The surface this nanobody covers is a short helix, the loops at either end of it and a neighbouring strand, on a Brucella protein with a solute-binding protein family 3/N-terminal domain.

Target sequence: MIAQMTATPERAKTFLMTNPYGAYEMRFIAAKDMKVETLQDLAGKRISVPKGSTQDVAVSGYGIEGLEVVRFDDDALAMQALISGQVDATAAVATVAEDIIKKRNLTNLEIKKDVPIFTLYWSMATRKGSTELHQWLNNFIYYQEVTGRLNELHEKWIGGPIPGGKLPTF

Starting nanobody: QVQLQESGGGLVQAGGSLRLSCAGSGRSLSTFLMAWFRQAPGKEREFVSSIRSRNGRQVYRDSVKGRFTIARDNAANAVYLQMNSLKPEDTAVYYCAALDFKGNDLYWGQGTQVTVSS

Predicted starting complex, target first:
């Protein structure tokens, strides 16, 4: 069994994949008064990212006029650039950013929820032929979701509620 | 799981052309956002161009628009950057990147040197 594996058609050729049991979001973080309702609202803005990160490649590829990507050595420095006012926004894992905002009492900043960068969903994988274990895991995940327990665990260990309140099924 | 290998770099005179290739192995690149970045000595790595998987949308940095063309060849499992009207300021190491949003998979090639002499 493998955990924290995103279900894809390619992986399904080799594994039996469960429905997802968790997720995290990559989001923009910016001042509460900065409008970020569409990608175009980032025009002319300076966005910090860690060098060579998924956010670097994703944000750089938007092709938005006047958007400036400012690169830092790691996630912490990219976030600090937002905090210090060097940039207008940063792209970060939402739950990590929420934790930093809360712990440092950064009441002027928020997670911008209208413009997703990406959402990563976590599944488990079992060997082909392990159908009883696969069914057991799916039933377990389903039960934890419908009883609200999965959301409680997600809040406790990931740092926030399940994005969108519900995980996709397949 | 994906390995990217750039090729096609070299020394060229200003006004010349080069075609960079990024060959993928291990997985098909057809579902990836493919991008080219470059880094000149002493400068920050900068975005050059990208091509999306779903709609083929191409994005270019302003300084290369009209001179560079990105193309995807799924049969060859490769992405190309055709660079025309090269200038000395295009001198850099060029890196290929492959991003799969759904898998949180980001892969980088090792780079190919492009040197444009006047």
């Amino acid at each position: 069994m493998i955990a924290q594996m995103t279900a894809t058609p390619e992986r399904a050729k080799t594994f039996l994949m469960t429905n997802p049991y968790g997720a995290y979001e990559m989001r923009f973080i910016a001042a509460k008064d900065m409008k970020v309702e569409t990608l175009q609202d980032l025009a002319g803005k300076r966005i910090s990212v860690p060098k060579g990160s998924t956010q670097d490649v994703a944000v750089s590829g938007y092709g938005i006029e006047g958007l400036e990507v400012v690169r830092f050595d790691d996630d912490a420095l990219a976030m600090q650039a937002l905090i210090s006012g060097q940039v207008d926004a940063t792209a970060a894992v939402a739950t990590v950013a929420e934790d930093i905002i809360k712990k440092r009492n950064l009441t002027n900043l928020e997670i911008k929820k209208d413009v997703p960068i990406f959402t990563l969903y976590w599944s488990m994988a079992t060997r082909k032929g392990s159908t009883e274990l696969h069914q057991w895991l799916n039933n377990f995940i389903y039960y934890q979701e419908v009883t609200g327990r999965l959301n409680e665990l997600h809040e406790k260990w990931i740092g926030g509620p399940i994005p969108g309140g519900k995980l996709p099924t397949f | 799981q994906v390995q990217l290998q750039e090729s096609g770099g070299g020394l060229v005179q200003a006004g010349g052309s080069l075609r960079l290739s990024c060959a993928g192995s291990g997985r098909s690149l057809s579902t990836f956002l493919m991008a080219w970045f470059r880094q000149a000595p002493g400068k920050e790595r900068e975005f050059v161009s990208s091509i999306r998987s779903r709609n083929g949308r191409q994005v270019y940095r302003d300084s290369v628009k009209g001179r560079f063309t990105i193309a995807r060849d799924n049969a060859a499992n490769a992405v190309y950057l055709q660079m025309n009207s090269l200038k000395p300021e295009d001198t850099a190491v060029y890196y290929c990147a492959a991003l799969d949003f759904k898998g949180n998979d980001l892969y980088w090639g090792q780079g190919t040197q492009v040197t444009v002499s006047s």

Numbering runs sequentially along each chain, with no antibody scheme. The binder's framework and CDR3 lie across the target from Gly52 to Gly61, CDR3 reaches on to the target's Phe118 and Leu120, and CDR2 meets its Tyr62 and Gly63. Every structure and outcome here comes from prediction, and none from measurement. Each variant changes the best binder so far, which I call the parent.

We begin with Leu33Tyr/Val59Ile. Leu33, in CDR1, only grazes the target's Val57, while Val59, in CDR2, rests on the target's Gly61 and Gly63. The predicted verdict is a large loss. No reliable pose emerges, so there are no new contacts to read. Both side chains grow, and crowding is plausible, but either could be responsible.

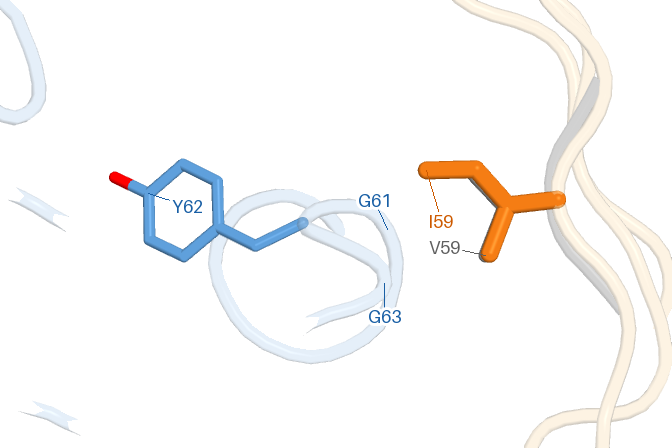
Val59Ile laid onto the parent's pose by the target's Gly61, Tyr62 and Gly63, with the old side chain gray, the new one orange and target residues blue. Only one of the repeated predictions is pictured each time, with dashes for its possible hydrogen bonds; the text goes by what most predictions agree on, which may be fewer bonds.

Leu33Arg alters that same light contact with the target's Val57, this time alone. The variant is predicted to be a much weaker binder than the parent, and the model cannot place it with confidence. A long, charged side chain presumably sits badly beside a nonpolar valine.

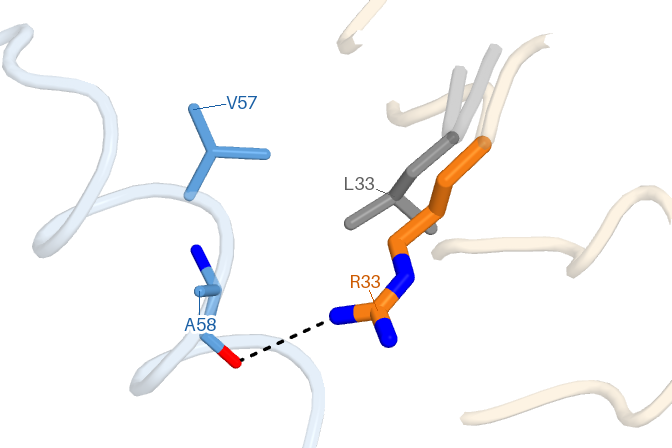
Leu33Arg with the target's Val57 and Ala58.

Asn104Ala shortens a CDR3 residue that lies against the target's Leu120. It would seem from the model that this leaves affinity higher, and the variant becomes the parent. Ala104 packs on the target's Phe118 as well as Leu120, although binder Arg45 loses its backbone hydrogen bond to the target's Arg71. A methyl group probably suits this hydrophobic pair better than a polar amide, which is costly to strip of water.

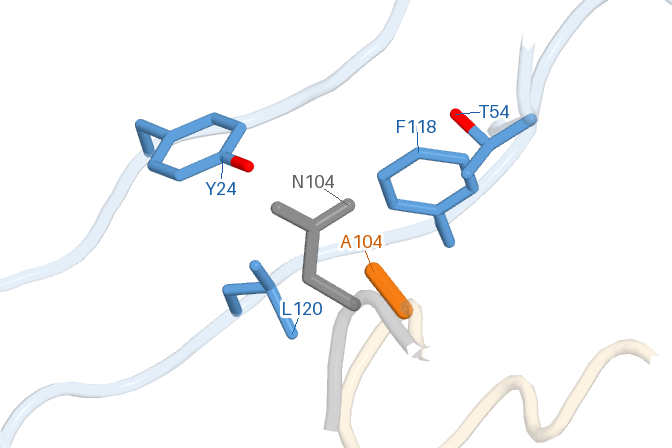
Asn104Ala with the target's Tyr24, Thr54, Phe118 and Leu120.

Val59Trp replaces a valine that, in this parent, packs on the target's Gly63. In silico, affinity declines steeply. Yet the tryptophan touches the target's Tyr62 as well as Gly63, binder Phe37 gains contact with the target's Ser60, and binder Ser50 packs on the target's Gly61 and hydrogen-bonds to its backbone. These additions do not explain the loss, though the large ring may strain the fit.

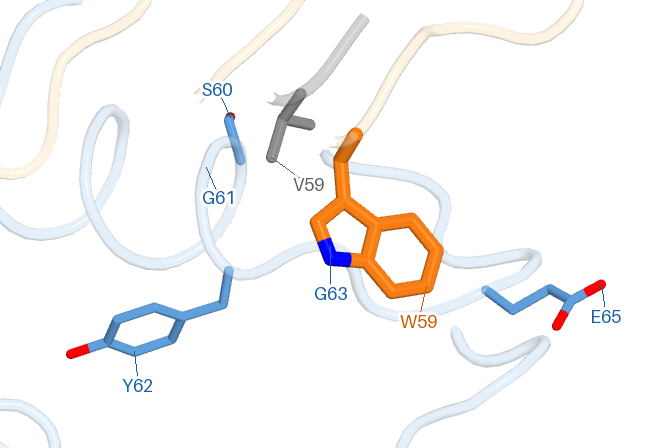
Val59Trp with the target's Ser60, Gly61, Tyr62, Gly63 and Glu65.

Ala104Leu enlarges the side chain that meets the target's Phe118 and Leu120. The computed verdict is a heavy loss. Leucine keeps Leu120 but no longer packs on Phe118. Taking asparagine, alanine and leucine together, I infer that being hydrophobic is not enough here, and that a small residue lets the loop settle against both partners.

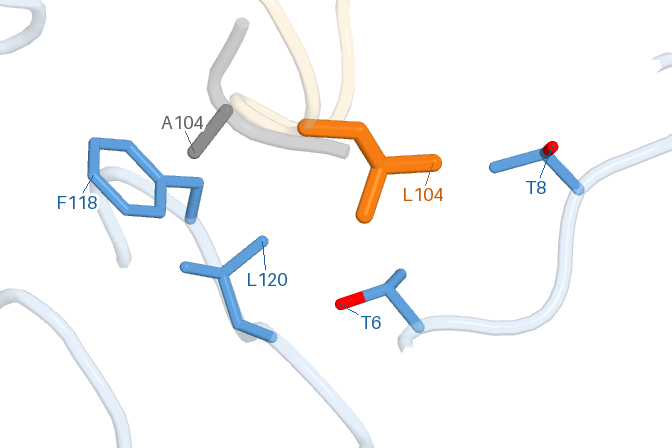
Ala104Leu with the target's Thr6, Thr8, Phe118 and Leu120.

Lys102Ser changes a CDR3 residue that just brushes the target's Thr6 and Leu120. This variant is predicted to bind more strongly, and it takes over as the parent. Serine makes the same faint contacts, so they offer no explanation. Shedding a positive charge or a flexible side chain may help the loop.

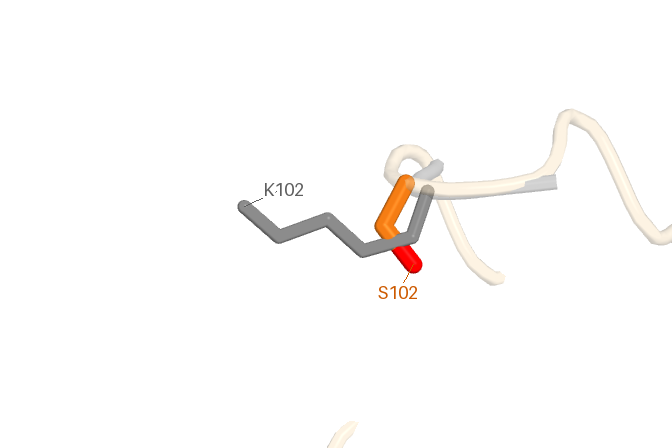
Lys102Ser, with no target residue close enough to draw.

Arg52Leu/Ser102Thr pairs two peripheral positions: CDR2's Arg52 skims the target's Gly61 and Tyr62, and Ser102 skims its Thr6 and Leu120. The pair appears to leave modelled affinity far lower. Leu52 has no lasting contact with the target, Thr102 touches much as serine does, and a salt bridge that the parent makes from binder Asp105 to the target's Arg11 disappears. The cost cannot be assigned to either change.

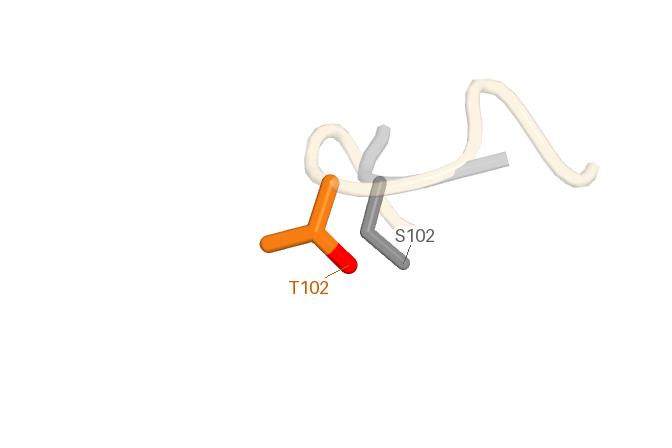
Ser102Thr, with no target residue near enough to show.

Arg54Tyr alters a CDR2 residue with no persistent contact with the target. Computed affinity is on par with the parent's, so the parent stays. Tyrosine finds no partner either, as one might expect for a position clear of the interface. The Asp105 salt bridge goes again, which suggests that it contributes little.

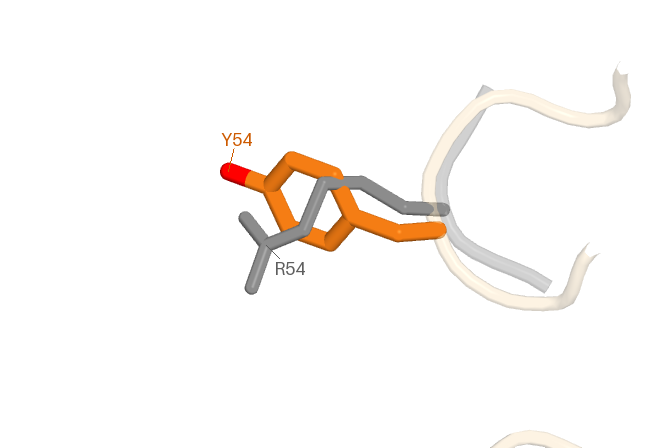
Arg54Tyr, with no target residue within drawing range.

Arg57Lys swaps the CDR2 residue that hydrogen-bonds to the backbone of the target's Tyr62. The prediction is neutral, and the change is not kept. Lysine makes the same bond. Both side chains are long, positively charged donors, and either seems able to reach that backbone.

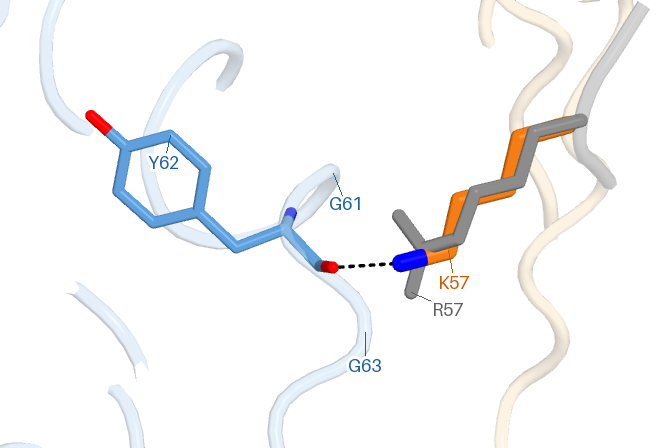
Arg57Lys with the target's Gly61, Tyr62 and Gly63.

Leu29Ile changes a CDR1 residue that makes no steady contact across the interface. The variant is expected to bind about as well as the parent, which stands. Isoleucine also stays off the target, and exchanging one hydrophobic isomer for another probably disturbs the loop very little.

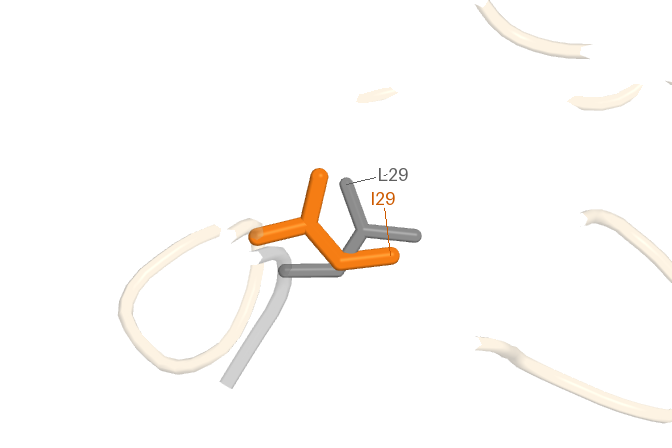
Leu29Ile, with no target residue close enough to appear.

Leu99Val trims a CDR3 side chain that packs on Thr54, Val57 and Ala58 of the target helix. By the model, this leaves affinity much lower. Valine holds only Val57, and the effect spreads: binder Ala104 comes off the target's Phe118, and binder Leu106 off its Val57. Leucine's extra reach apparently both spans the helix face and helps seat the rest of CDR3.

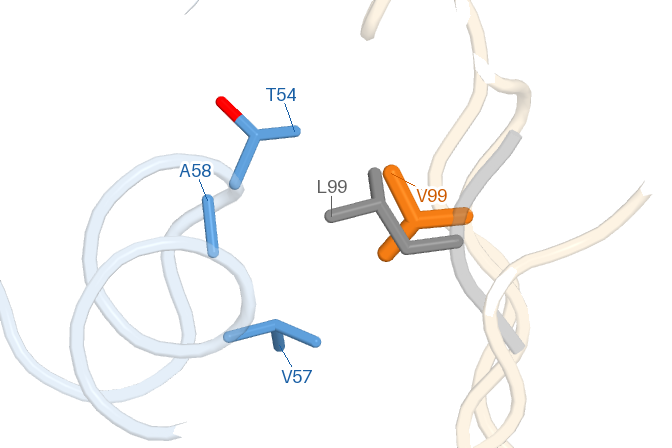
Leu99Val with the target's Thr54, Val57 and Ala58.

Phe101Leu replaces the CDR3 ring lying between the target's Ala58 and Phe118. In silico, affinity is about level with the parent's, and phenylalanine is retained. Leucine keeps Phe118 but gives up Ala58, and the Asp105 salt bridge is lost. Hydrophobic contact with Phe118 seems sufficient, without any need for an aromatic ring.

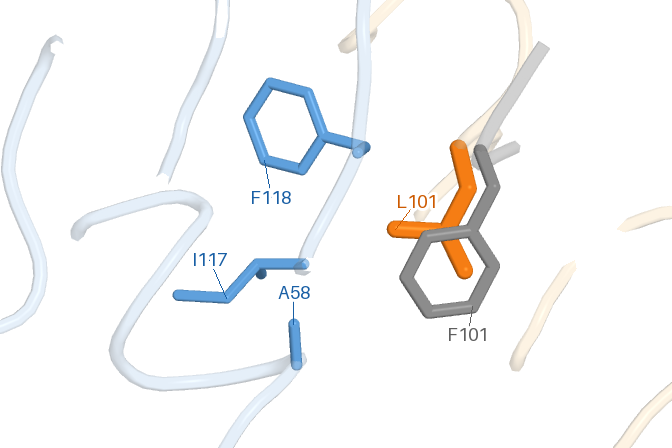
Phe101Leu with the target's Ala58, Ile117 and Phe118.

Leu106Ala cuts back the CDR3 residue covering the target's Ser53, Thr54 and Val57. The predicted verdict is a large loss, with no dependable pose. A methyl group is unlikely to cover the start of the helix as leucine does, and would leave a gap beside binder Leu99, which shares two of those partners.

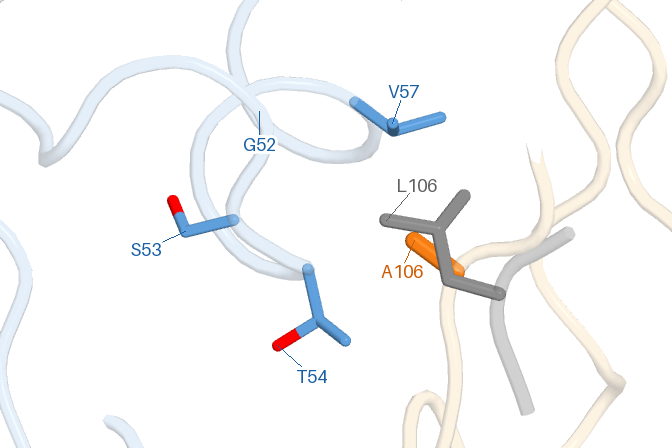
Leu106Ala with the target's Gly52, Ser53, Thr54 and Val57.

Met34Val/Gly103Arg combines a CDR1 position that has no regular target contact with a CDR3 glycine that barely reaches the target's Thr6 and Leu120. The variant is predicted to be a stronger binder, and both changes pass into the new parent. Val34 remains off the target, Arg103 sits near the like charge of the target's Arg11, and the Asp105 salt bridge is gone. None of that accounts for a gain. An effect on loop shape is possible, but neither change can be credited alone.

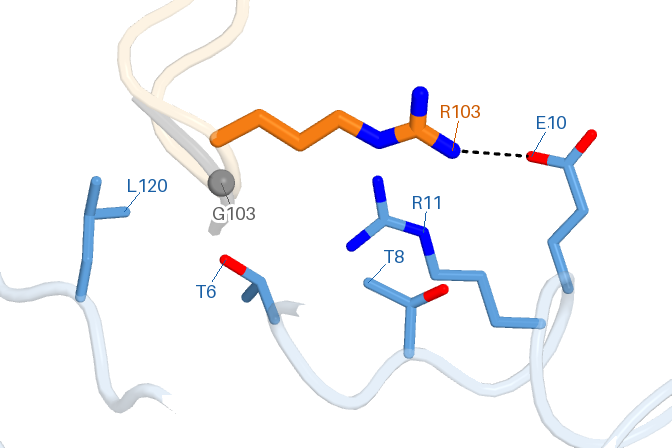
Gly103Arg with the target's Thr6, Thr8, Glu10, Arg11 and Leu120.

Leu33Gly removes the side chain that grazes the target's Val57. Modelled affinity ends up far lower, and no convincing pose is found. Since arginine and glycine each fare badly alone, and tyrosine does so in a pair, leucine's size and nonpolar character both seem to matter. It may brace neighbouring binder residues, which would explain why so slight a contact is so sensitive.

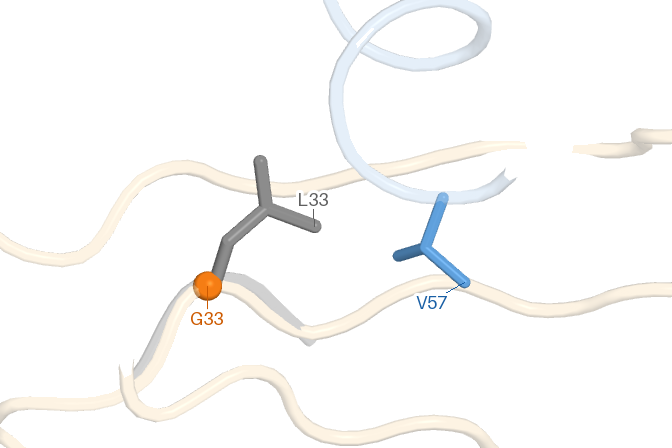
Leu33Gly laid onto the parent's pose beside the target's Val57.

Leu33Gly/Phe101Ile removes that side chain again and also replaces the ring that packs on the target's Ala58 and Phe118. Computed affinity falls sharply against the parent, and the pose is again uncertain. Glycine at 33 is enough to do this alone, so we learn little about isoleucine at 101.

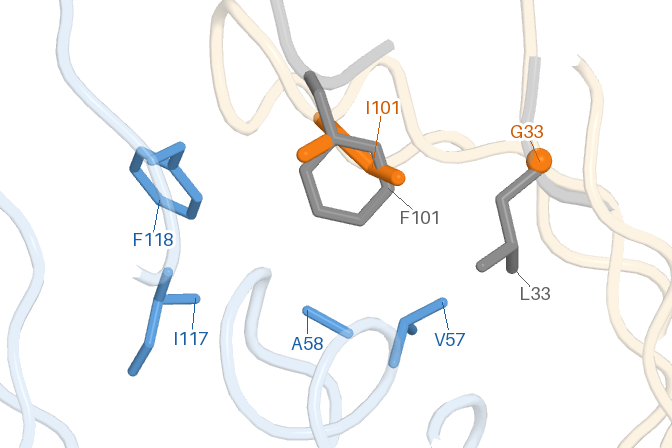
Leu33Gly/Phe101Ile laid onto the parent's pose with the target's Val57, Ala58, Ile117 and Phe118.

Arg103Thr exchanges the arginine that sits close to the target's Arg11. The computed verdict is neutral, so arginine stays. Threonine lightly touches the target's Thr6, Thr8, Arg11 and Leu120. Removing the like charge brings no clear benefit, which suggests that any repulsion is mild and that the earlier gain does not depend specifically on arginine.

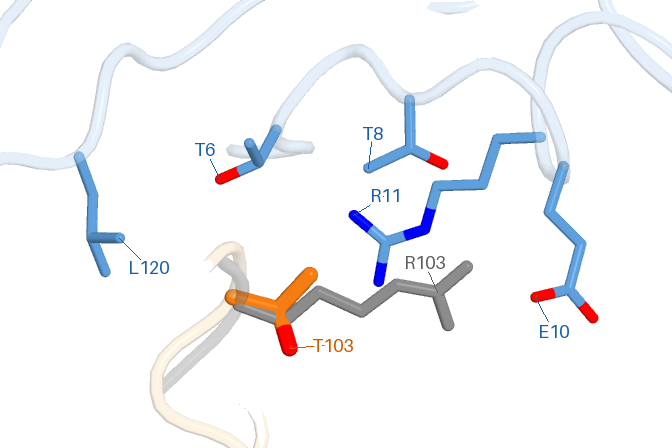
Arg103Thr with the target's Thr6, Thr8, Glu10, Arg11 and Leu120.

Ser50Asp/Arg103Trp alters a CDR2 serine that just touches the target's Gly61, along with that arginine near the target's Arg11. This variant is predicted to bind far more weakly, and it has no trustworthy pose. Aspartate could bury a charge against the end of the helix, or tryptophan could crowd CDR3, and the two possibilities cannot be separated.

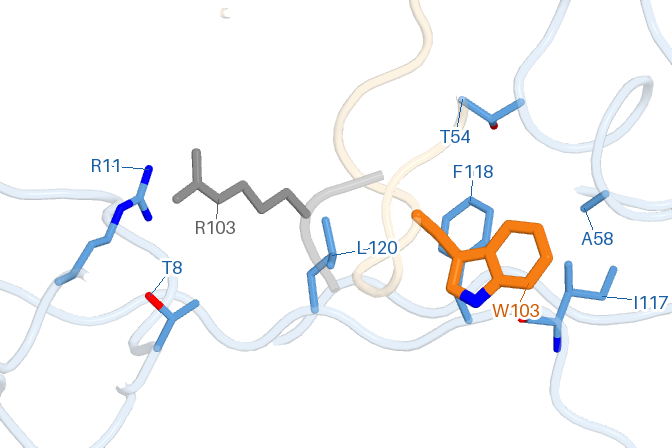
Arg103Trp laid onto the parent's pose with the target's Thr8, Arg11, Thr54, Ala58, Ile117, Phe118 and Leu120.

The best design overall carries Met34Val/Lys102Ser/Gly103Arg/Asn104Ala. Its interface is modelled with confidence, and it is predicted to bind far better than the starting nanobody.

Final nanobody: QVQLQESGGGLVQAGGSLRLSCAGSGRSLSTFLVAWFRQAPGKEREFVSSIRSRNGRQVYRDSVKGRFTIARDNAANAVYLQMNSLKPEDTAVYYCAALDFSRADLYWGQGTQVTVSS

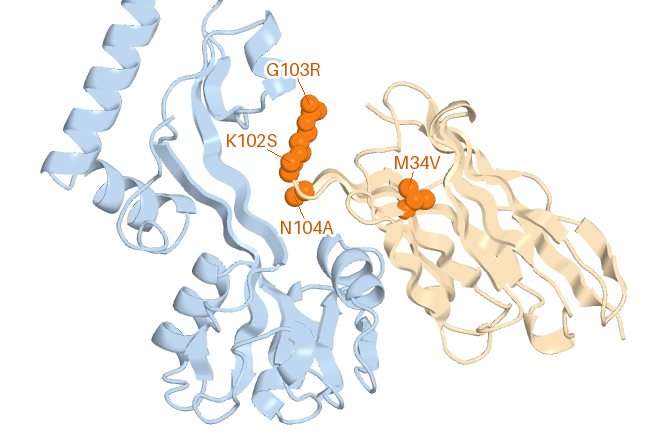
The whole final complex, with the target pale blue, the binder pale orange and the side chains that differ from the start as orange spheres.

What the predictions favor is close hydrophobic cover of the target helix, centred on its Val57. Binder Leu99 and Leu106 supply this and should not be shortened. Framework Phe37, Phe47 and Trp108 complete the cover, with Trp108 hydrogen-bonding to the backbone of the target's Gly52 and binder Glu44 pairing with the target's Lys51, though none of these is varied here.

Against the target's Phe118 and Leu120, the models favor a small alanine at binder position 104, phenylalanine or leucine at 101, and serine over lysine at 102. By the target's Tyr62 and Gly63, they favor a compact valine at binder position 59 and a long donor, arginine or lysine, at 57. Binder positions 29, 54 and 103 accept some variation, and the salt bridge to the target's Arg11 looks dispensable. The changes the predictions argue against are added bulk at binder positions 59 and 104, and replacing binder Leu33, however little it appears to touch the target.